Interviewer: The target is holo-[acyl-carrier-protein] synthase: MIQGIGVDIIKIERIKKAIERSGKGFIDRVFTIGEQNYCLSMKNKFQHFAVRFAAKEAVLKTFGLGWNSISWKSIEVVNDENGSPMVILHGKIKTVSPGKMFISLSHFEEYAIAFVILEKS

The starting binder is a nanobody, numbered sequentially along its chain: QVQLVESGGGLVQAGGSLRLSCGASGTTVSSYDMGWYRQASGKQRELVASIFTDGGTDYADSVKGRFTISRDNAKNTVYLQMNSLKPEDTAVYYCKADDTKDPDGDDYWGQGTQVTVSS

This is the structural model for those sequences.
Amino acid sequence: MIQGIGVDIIKIERIKKAIERSGKGFIDRVFTIGEQNYCLSMKNKFQHFAVRFAAKEAVLKTFGLGWNSISWKSIEVVNDENGSPMVILHGKIKTVSPGKMFISLSHFEEYAIAFVILEKS
Amino acid sequence: QVQLVESGGGLVQAGGSLRLSCGASGTTVSSYDMGWYRQASGKQRELVASIFTDGGTDYADSVKGRFTISRDNAKNTVYLQMNSLKPEDTAVYYCKADDTKDPDGDDYWGQGTQVTVSS
Repeated sequence: MIQGIGVDIIKIERIKKAIERSGKGFIDRVFTIGEQNYCLSMKNKFQHFAVRFAAKEAVLKTFGLGWNSISWKSIEVVNDENGSPMVILHGKIKTVSPGKMFISLSHFEEYAIAFVILEKS
Repeated sequence: QVQLVESGGGLVQAGGSLRLSCGASGTTVSSYDMGWYRQASGKQRELVASIFTDGGTDYADSVKGRFTISRDNAKNTVYLQMNSLKPEDTAVYYCKADDTKDPDGDDYWGQGTQVTVSS
């Protein structure tokens, strides 16, 4: 049964500006070391950071907006061997997410979008 | 007013262990994402371990399996247990507190503690 849906769209320029203004401070605050390594290895690094930022927002929306004291890094986007995105949850958010998450990521020109479905088993 | 003070550094032989401590004042460590960074001579400061406000952890590949970050809320202290130390781990180690409420918010740093690993 679908328990929640989250979508978020963001201008890639917003993330680029945040990174240019704050540098490693912003990156270290929002993204796991694994996410950073992946994005920094990519030609279009700001696009990859932006879509992960949108993914974290979309995941939060699936929980019905009751969240306090959650780290941005507790929601991690990884890619499997086929390049498909997946969500890994860390910390307390893992215990309140009893279901399975499905994620799709896309970008077009200056925008990045993330779509998340939470399915309770 | 957040202040962080690192301790526990020193000289240790390769293969040995050290435990670094980061004591906080002016706040509670559980209100922040806490991290350990290191800076070797002539190199940029790098993140080696983090513990999140909600208990999650993250490690650099170079220390995974050897280092463990932990938090003791009663003592308002964050620890870095460093096992199987290598000469490459030689650096000044810094504690950092990140505000999770604002991704553009301020961060706080300790003064650093030297770790030297002899071969």

Where does it sit?

Designer: Against the target's helical residues R21, F26, D28, R29, I33 and W72 to S74, plus nearby loops. The binder uses D33 in CDR1, much of CDR2 and CDR3, and framework residues Y37 and L47. All structures and binding outcomes here are computed estimates, and none has been measured.

Interviewer: The starting design is our first template. In what direction, if any, would F52->Y in CDR2 move binding?

Designer: Sharply downward, by prediction. Either ring lies against target S71, K73 and S74, while a salt bridge to target R29 shifts from binder D98 to D107. The added hydroxyl may be poorly accommodated, but the contacts don't explain so large a drop.

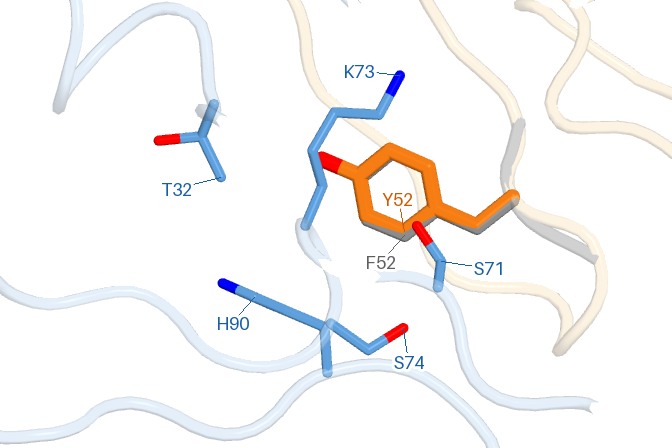
F52->Y near target S71, K73 and S74, with the old side chain gray, the new one orange and target residues blue. Only one of the repeated predictions is pictured each time, with dashes for its possible hydrogen bonds; the text goes by what most predictions agree on, which may be fewer bonds.

Interviewer: Does the D33->Y mutant gain or lose affinity?

Designer: It loses a great deal of predicted affinity. The aspartate hydrogen-bonds to target S71 and forms a salt bridge with K73. Tyrosine is bulky and uncharged, so it cannot supply that bridge, and the mutant has no reliable placement.

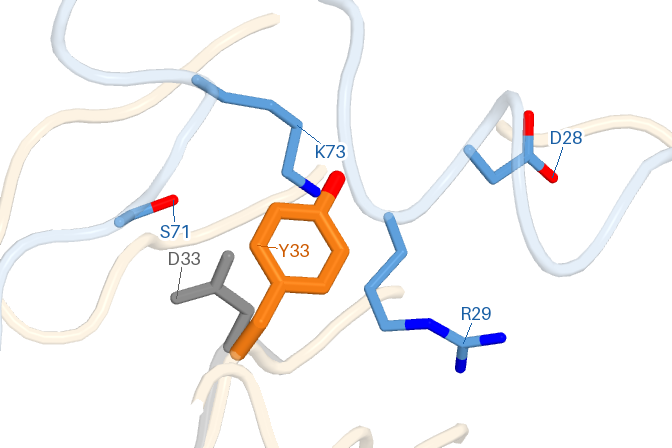
D33->Y laid onto the template's pose, near target S71 and K73.

Interviewer: Any binding penalty from F52->Y/D106->S?

Designer: Yes, a large predicted one. D106 in CDR3 only grazes target R29 in the template, and the mutant's position is too uncertain to read contacts from. Tyrosine 52 does badly alone, so the serine need not be responsible.

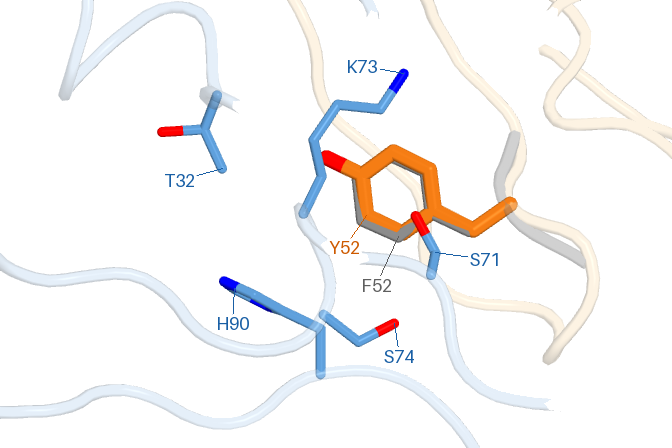
F52->Y beside target S71, K73 and S74.

Interviewer: Would you label G56->S/P103->I a gain, a loss or neutral?

Designer: A large computed loss, with no dependable pose. In the template, CDR2's G56 skims target H90 and G91, while CDR3's P103 rests on target F26 and W72, its backbone hydrogen-bonded to R29. Replacing glycine or proline can reshape a loop, and I can't separate the two effects.

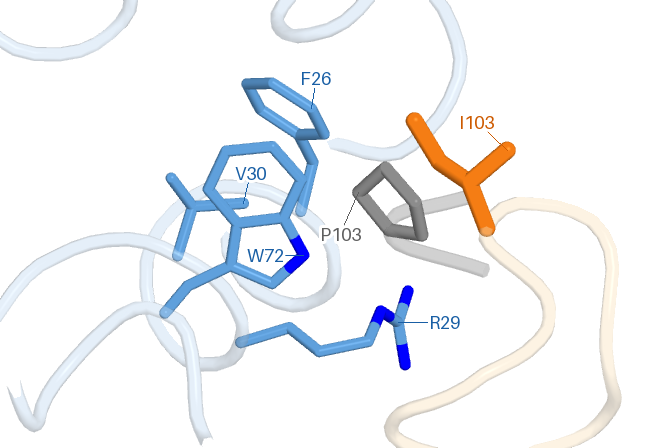
P103->I laid onto the template's pose, near target F26, R29, V30 and W72.

Interviewer: How does F52->W compare with the template?

Designer: It outperforms it in the predictions. Tryptophan keeps the contacts with target S71, K73 and S74 and extends to H90 and T32, although binder D58 lets go of T32. Binder D54 also gains a hydrogen bond to the backbone of target S71. The broader ring probably covers this patch more fully, and this mutant becomes the template.

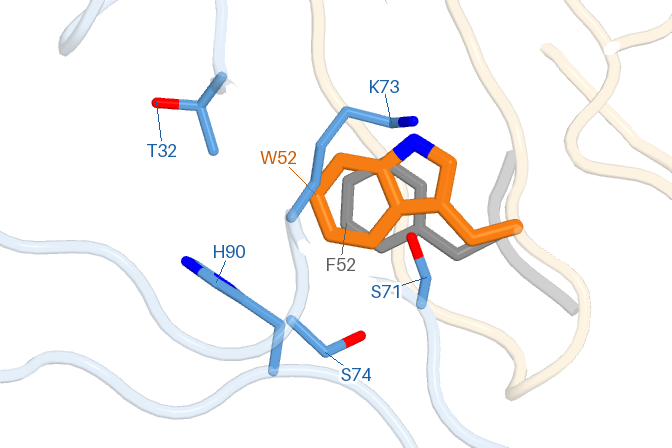
F52->W among target T32, S71, K73, S74 and H90.

Interviewer: Which way would G56->K move binding?

Designer: Steeply downward, as modelled, and no trustworthy arrangement emerges. Glycine lies just within reach of target H90 and G91. I infer that a side chain either crowds that loop or disturbs a CDR2 turn that needs glycine's backbone freedom.

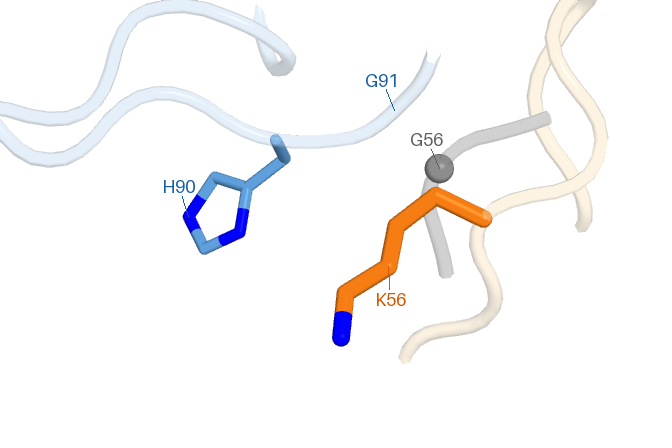
G56->K near target H90 and G91.

Interviewer: Tell me whether T53->I/D104->E gains or loses affinity.

Designer: It gains predicted affinity and is the new template. Both old residues make only glancing contact in the preceding template. Isoleucine, larger and more hydrophobic, settles against target S69, I70 and S71, and the longer glutamate reaches target F26 and forms a salt bridge with R14.

CDR3 also adjusts: T100 bonds to the backbone of target W67 and K101 meets N68, while D98 loses its bridge to target R29, P103 leaves F26, and K96 comes near the like-charged R29. Neither mutation can take the credit alone.

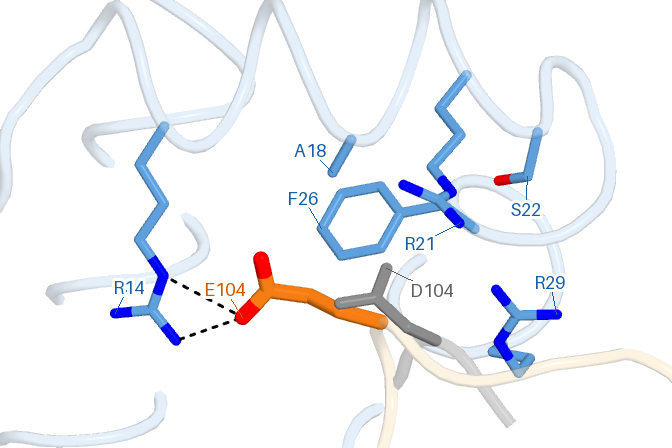
D104->E near target R14, R21 and F26.

Interviewer: Is there a penalty for D33->Y/W52->D?

Designer: Yes, a heavy one is predicted, and the binding mode is unresolved. The pair removes both the acid that pairs with target K73 and the ring that covers S71, K73, S74 and H90. Tyrosine 33 already fails alone, so the aspartate's share is unknown.

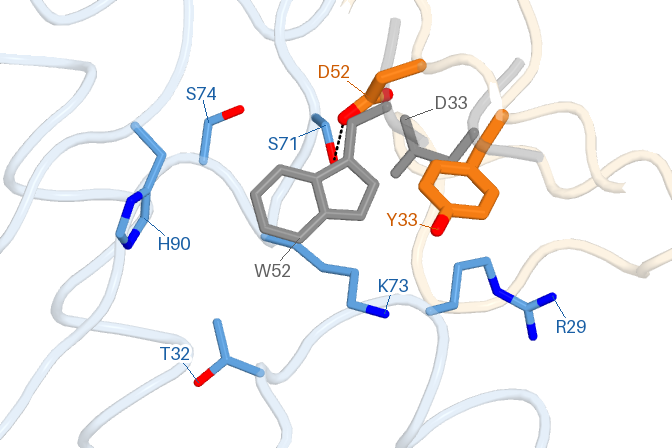
D33->Y/W52->D near target S71, K73, S74 and H90.

Interviewer: Gain, loss or neutral for G105->Y?

Designer: A predicted loss. This CDR3 position hydrogen-bonds to target R29 through its backbone with either residue, and the ring adds no contact. Tyrosine may restrict the loop without offering anything in return.

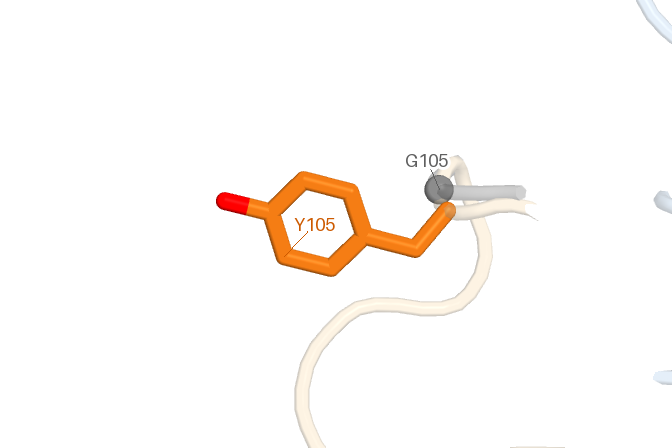
G105->Y, with no target residue close enough to be drawn.

Interviewer: How does D33->E measure up against the template?

Designer: It falls far short in computed affinity. Glutamate keeps the hydrogen bond to target S71 and the salt bridge with K73. Elsewhere a few contacts appear, and binder T100 loses its bond to target W67. That hardly explains the drop, though it suggests that side-chain length matters here as well as charge.

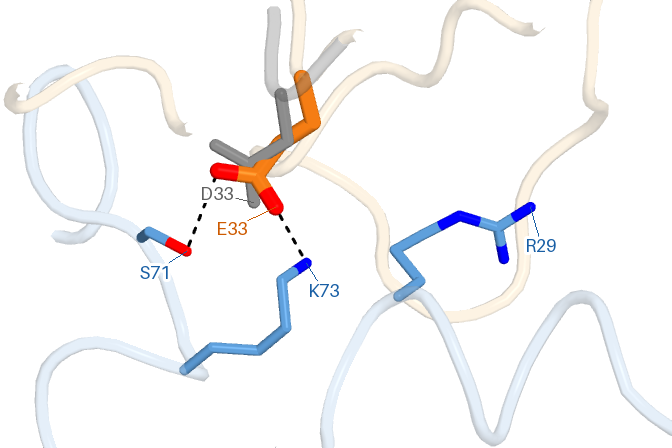
D33->E beside target R29, S71 and K73.

Interviewer: In what direction would D102->V move binding?

Designer: Predicted binding stays about where it is. Both side chains merely brush target R29, and the only addition is binder D54 touching target K92. This CDR3 acid seems to contribute little. The template stays.

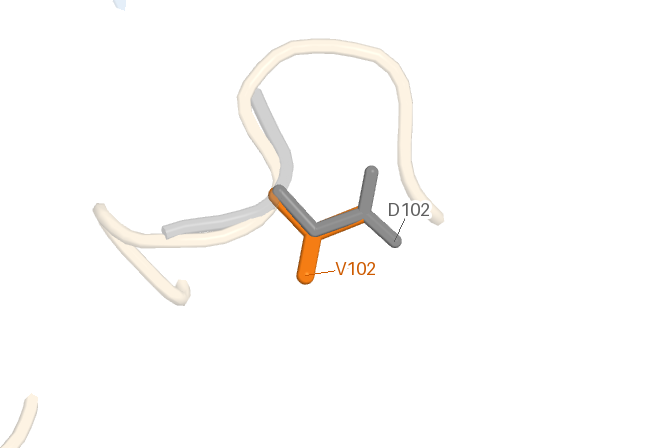
D102->V, with no target residue near enough to be shown.

Interviewer: Does D98->N gain or lose affinity?

Designer: Neither; modelled affinity is about the same. In this template D98 lies against target R29 without a salt bridge, and the similarly shaped asparagine does likewise. Binder T100 loses its bonds to target W67 and W72, while P103 regains target F26 and E104 pairs with R21. These shifts may cancel, and we keep aspartate.

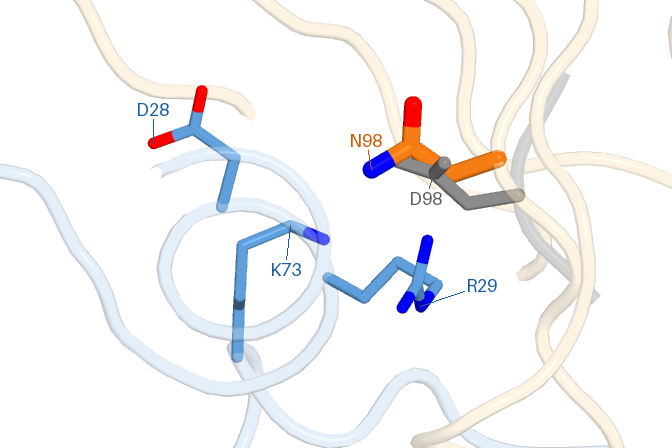
D98->N near target D28, R29 and K73.

Interviewer: Any penalty from S50->G?

Designer: Yes, the prediction shows one. Neither residue has a consistent target contact, but nearby binder W52 comes away from target S74 and H90. Serine may support CDR2 so that the ring sits properly, which would make it useful without binding anything itself.

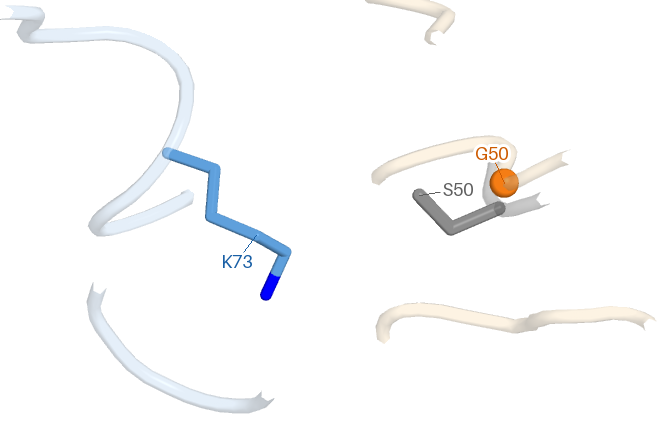
S50->G, with target K73 nearby.

Interviewer: How would you label E104->Q?

Designer: Neutral, by prediction. Glutamine gives up the salt bridge with target R14 but stays on F26 and adds A18. Meanwhile binder D98 recovers its bridge to target R29 and P103 returns to F26. The charge at 104 appears dispensable, although the template keeps glutamate.

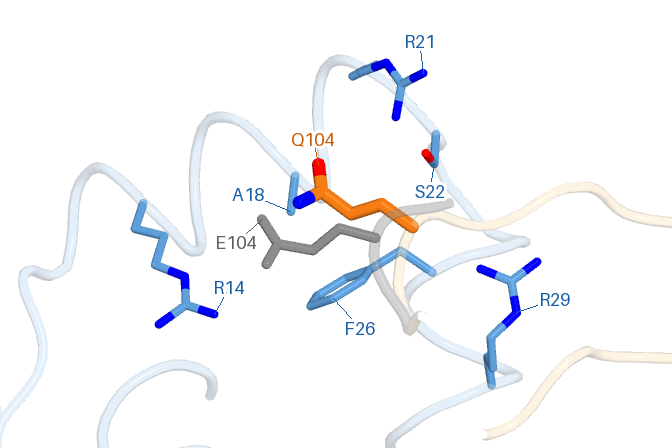
E104->Q near target R14, A18 and F26.

Interviewer: How does T100->G compare with the template?

Designer: It comes out ahead in predicted affinity and is carried forward. Threonine's hydrogen bond to the backbone of target W67 goes, but glycine holds W72 backbone to backbone. Binder K101 now lies on target W67, D33 packs against target K73, and D98 forms a salt bridge with that same lysine. Binder K96 moves away from target R29, while E104 loses target R14 and F26. Glycine plausibly lets CDR3 settle into a better fit.

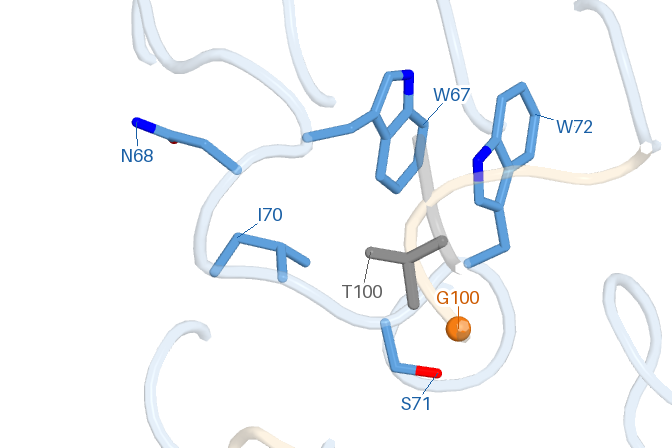
T100->G beside target W67, N68 and W72.

Interviewer: Which way does G56->L/K101->F move binding?

Designer: Far downward in the calculation, with no credible placement. The template's K101 lies along target W67 and N68 and bonds to W72 through its backbone, while G56 just reaches target H90 and G91. Since lysine at 56 is damaging alone, leucine is suspect, and phenylalanine's own effect remains unknown.

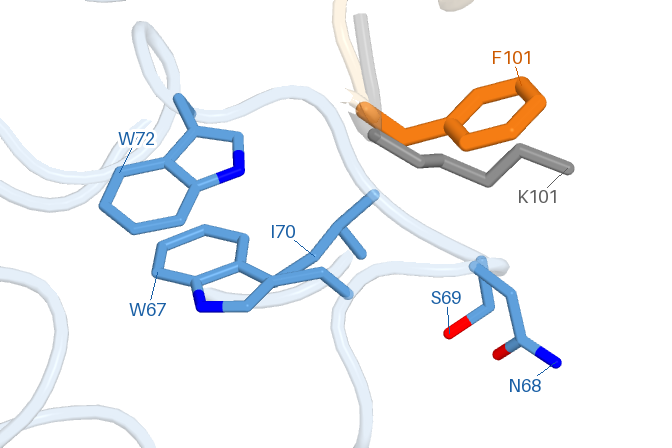
K101->F near target W67, N68 and W72.

Interviewer: Does W52->G gain or lose affinity?

Designer: It loses predicted affinity. Coverage of target S71, K73, S74 and H90 shrinks to a faint touch on S71. Binder D33 also loses its bridge to target K73, and D54 its bond to the backbone of target S71. The ring thus seems to help hold neighboring polar contacts in place.

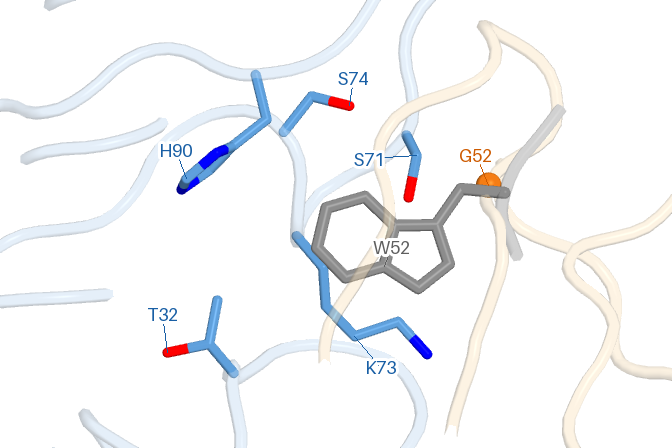
W52->G near target S71, K73, S74 and H90.

Interviewer: Any binding penalty from D54->N/G56->L?

Designer: Yes, a severe computed one. Aspartate touches target I70 and hydrogen-bonds to S74 and the backbones of S71 and K92; asparagine keeps only S74. Leucine does pack against target H90 and G91, but binder W52 slips off target S71, and I53 off I70 and S71. CDR2 appears displaced, and either mutation could be the cause.

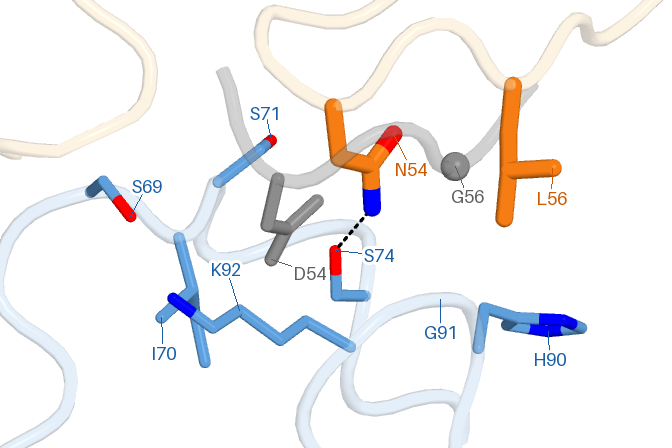
D54->N/G56->L near target S71, S74, H90, G91 and K92.

Interviewer: Is D33->Y/G56->A a gain, a loss or neutral?

Designer: A large predicted loss, and the complex cannot be placed with confidence. The aspartate's links to target S71 and K73 are given up, and a methyl group is added near target H90 and G91. Tyrosine 33 could account for it all, so this says little about alanine.

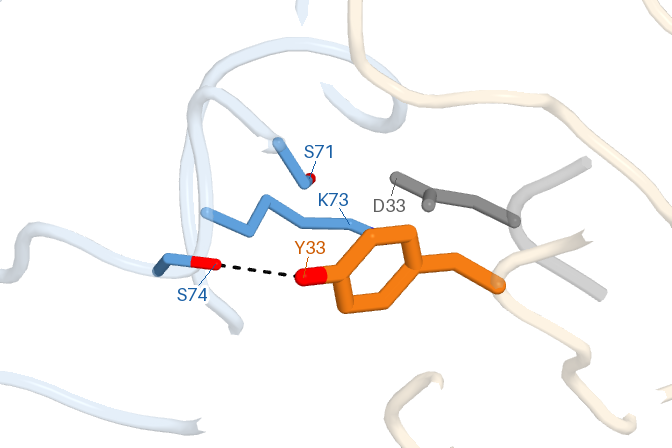
D33->Y near target S71, K73 and S74.

Interviewer: Which design is best overall?

Designer: The one carrying F52->W/T53->I/T100->G/D104->E. Its predicted binding is far better than the start's, and its interface is modelled with confidence.

Its sequence is: QVQLVESGGGLVQAGGSLRLSCGASGTTVSSYDMGWYRQASGKQRELVASIWIDGGTDYADSVKGRFTISRDNAKNTVYLQMNSLKPEDTAVYYCKADDGKDPEGDDYWGQGTQVTVSS

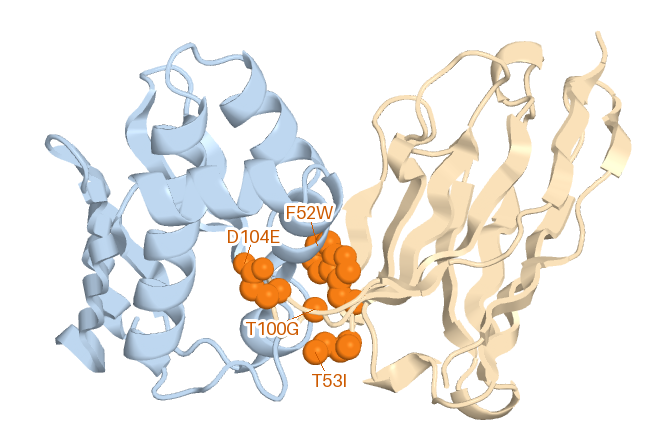
The whole final complex, with the target pale blue, the binder pale orange and side chains that differ from the start as orange spheres.

Interviewer: What does this target want from a binder?

Designer: The predictions favor a close fit around target S69 to S74. On the binder, that means aspartate at 33 for target S71 and K73, and tryptophan at 52 spreading toward target H90. Beside them, the best design has hydrophobic isoleucine at 53 and hydrogen-bonding aspartate at 54, though neither is tested in isolation.

In CDR3 they favor glycine at 100 and 105, whose backbones bond to target W72 and R29. Between them, K101 lies on target W67 and N68, and P103 on target F26, V30, F53 and W72. Binder D98, E104 and D107 pair with target K73, R21 and R29 respectively, although an earlier template tolerates losing the charge at 98, 102 or 104. Binder Y37 holds target D28, and L47 and D58 hold target I33.

The predictions argue against tyrosine at 33, 52 or 105, glutamate at 33, and glycine at 50 or 52. Position 56 is best left as glycine: every mutant altering it fares badly, though only lysine is tested alone.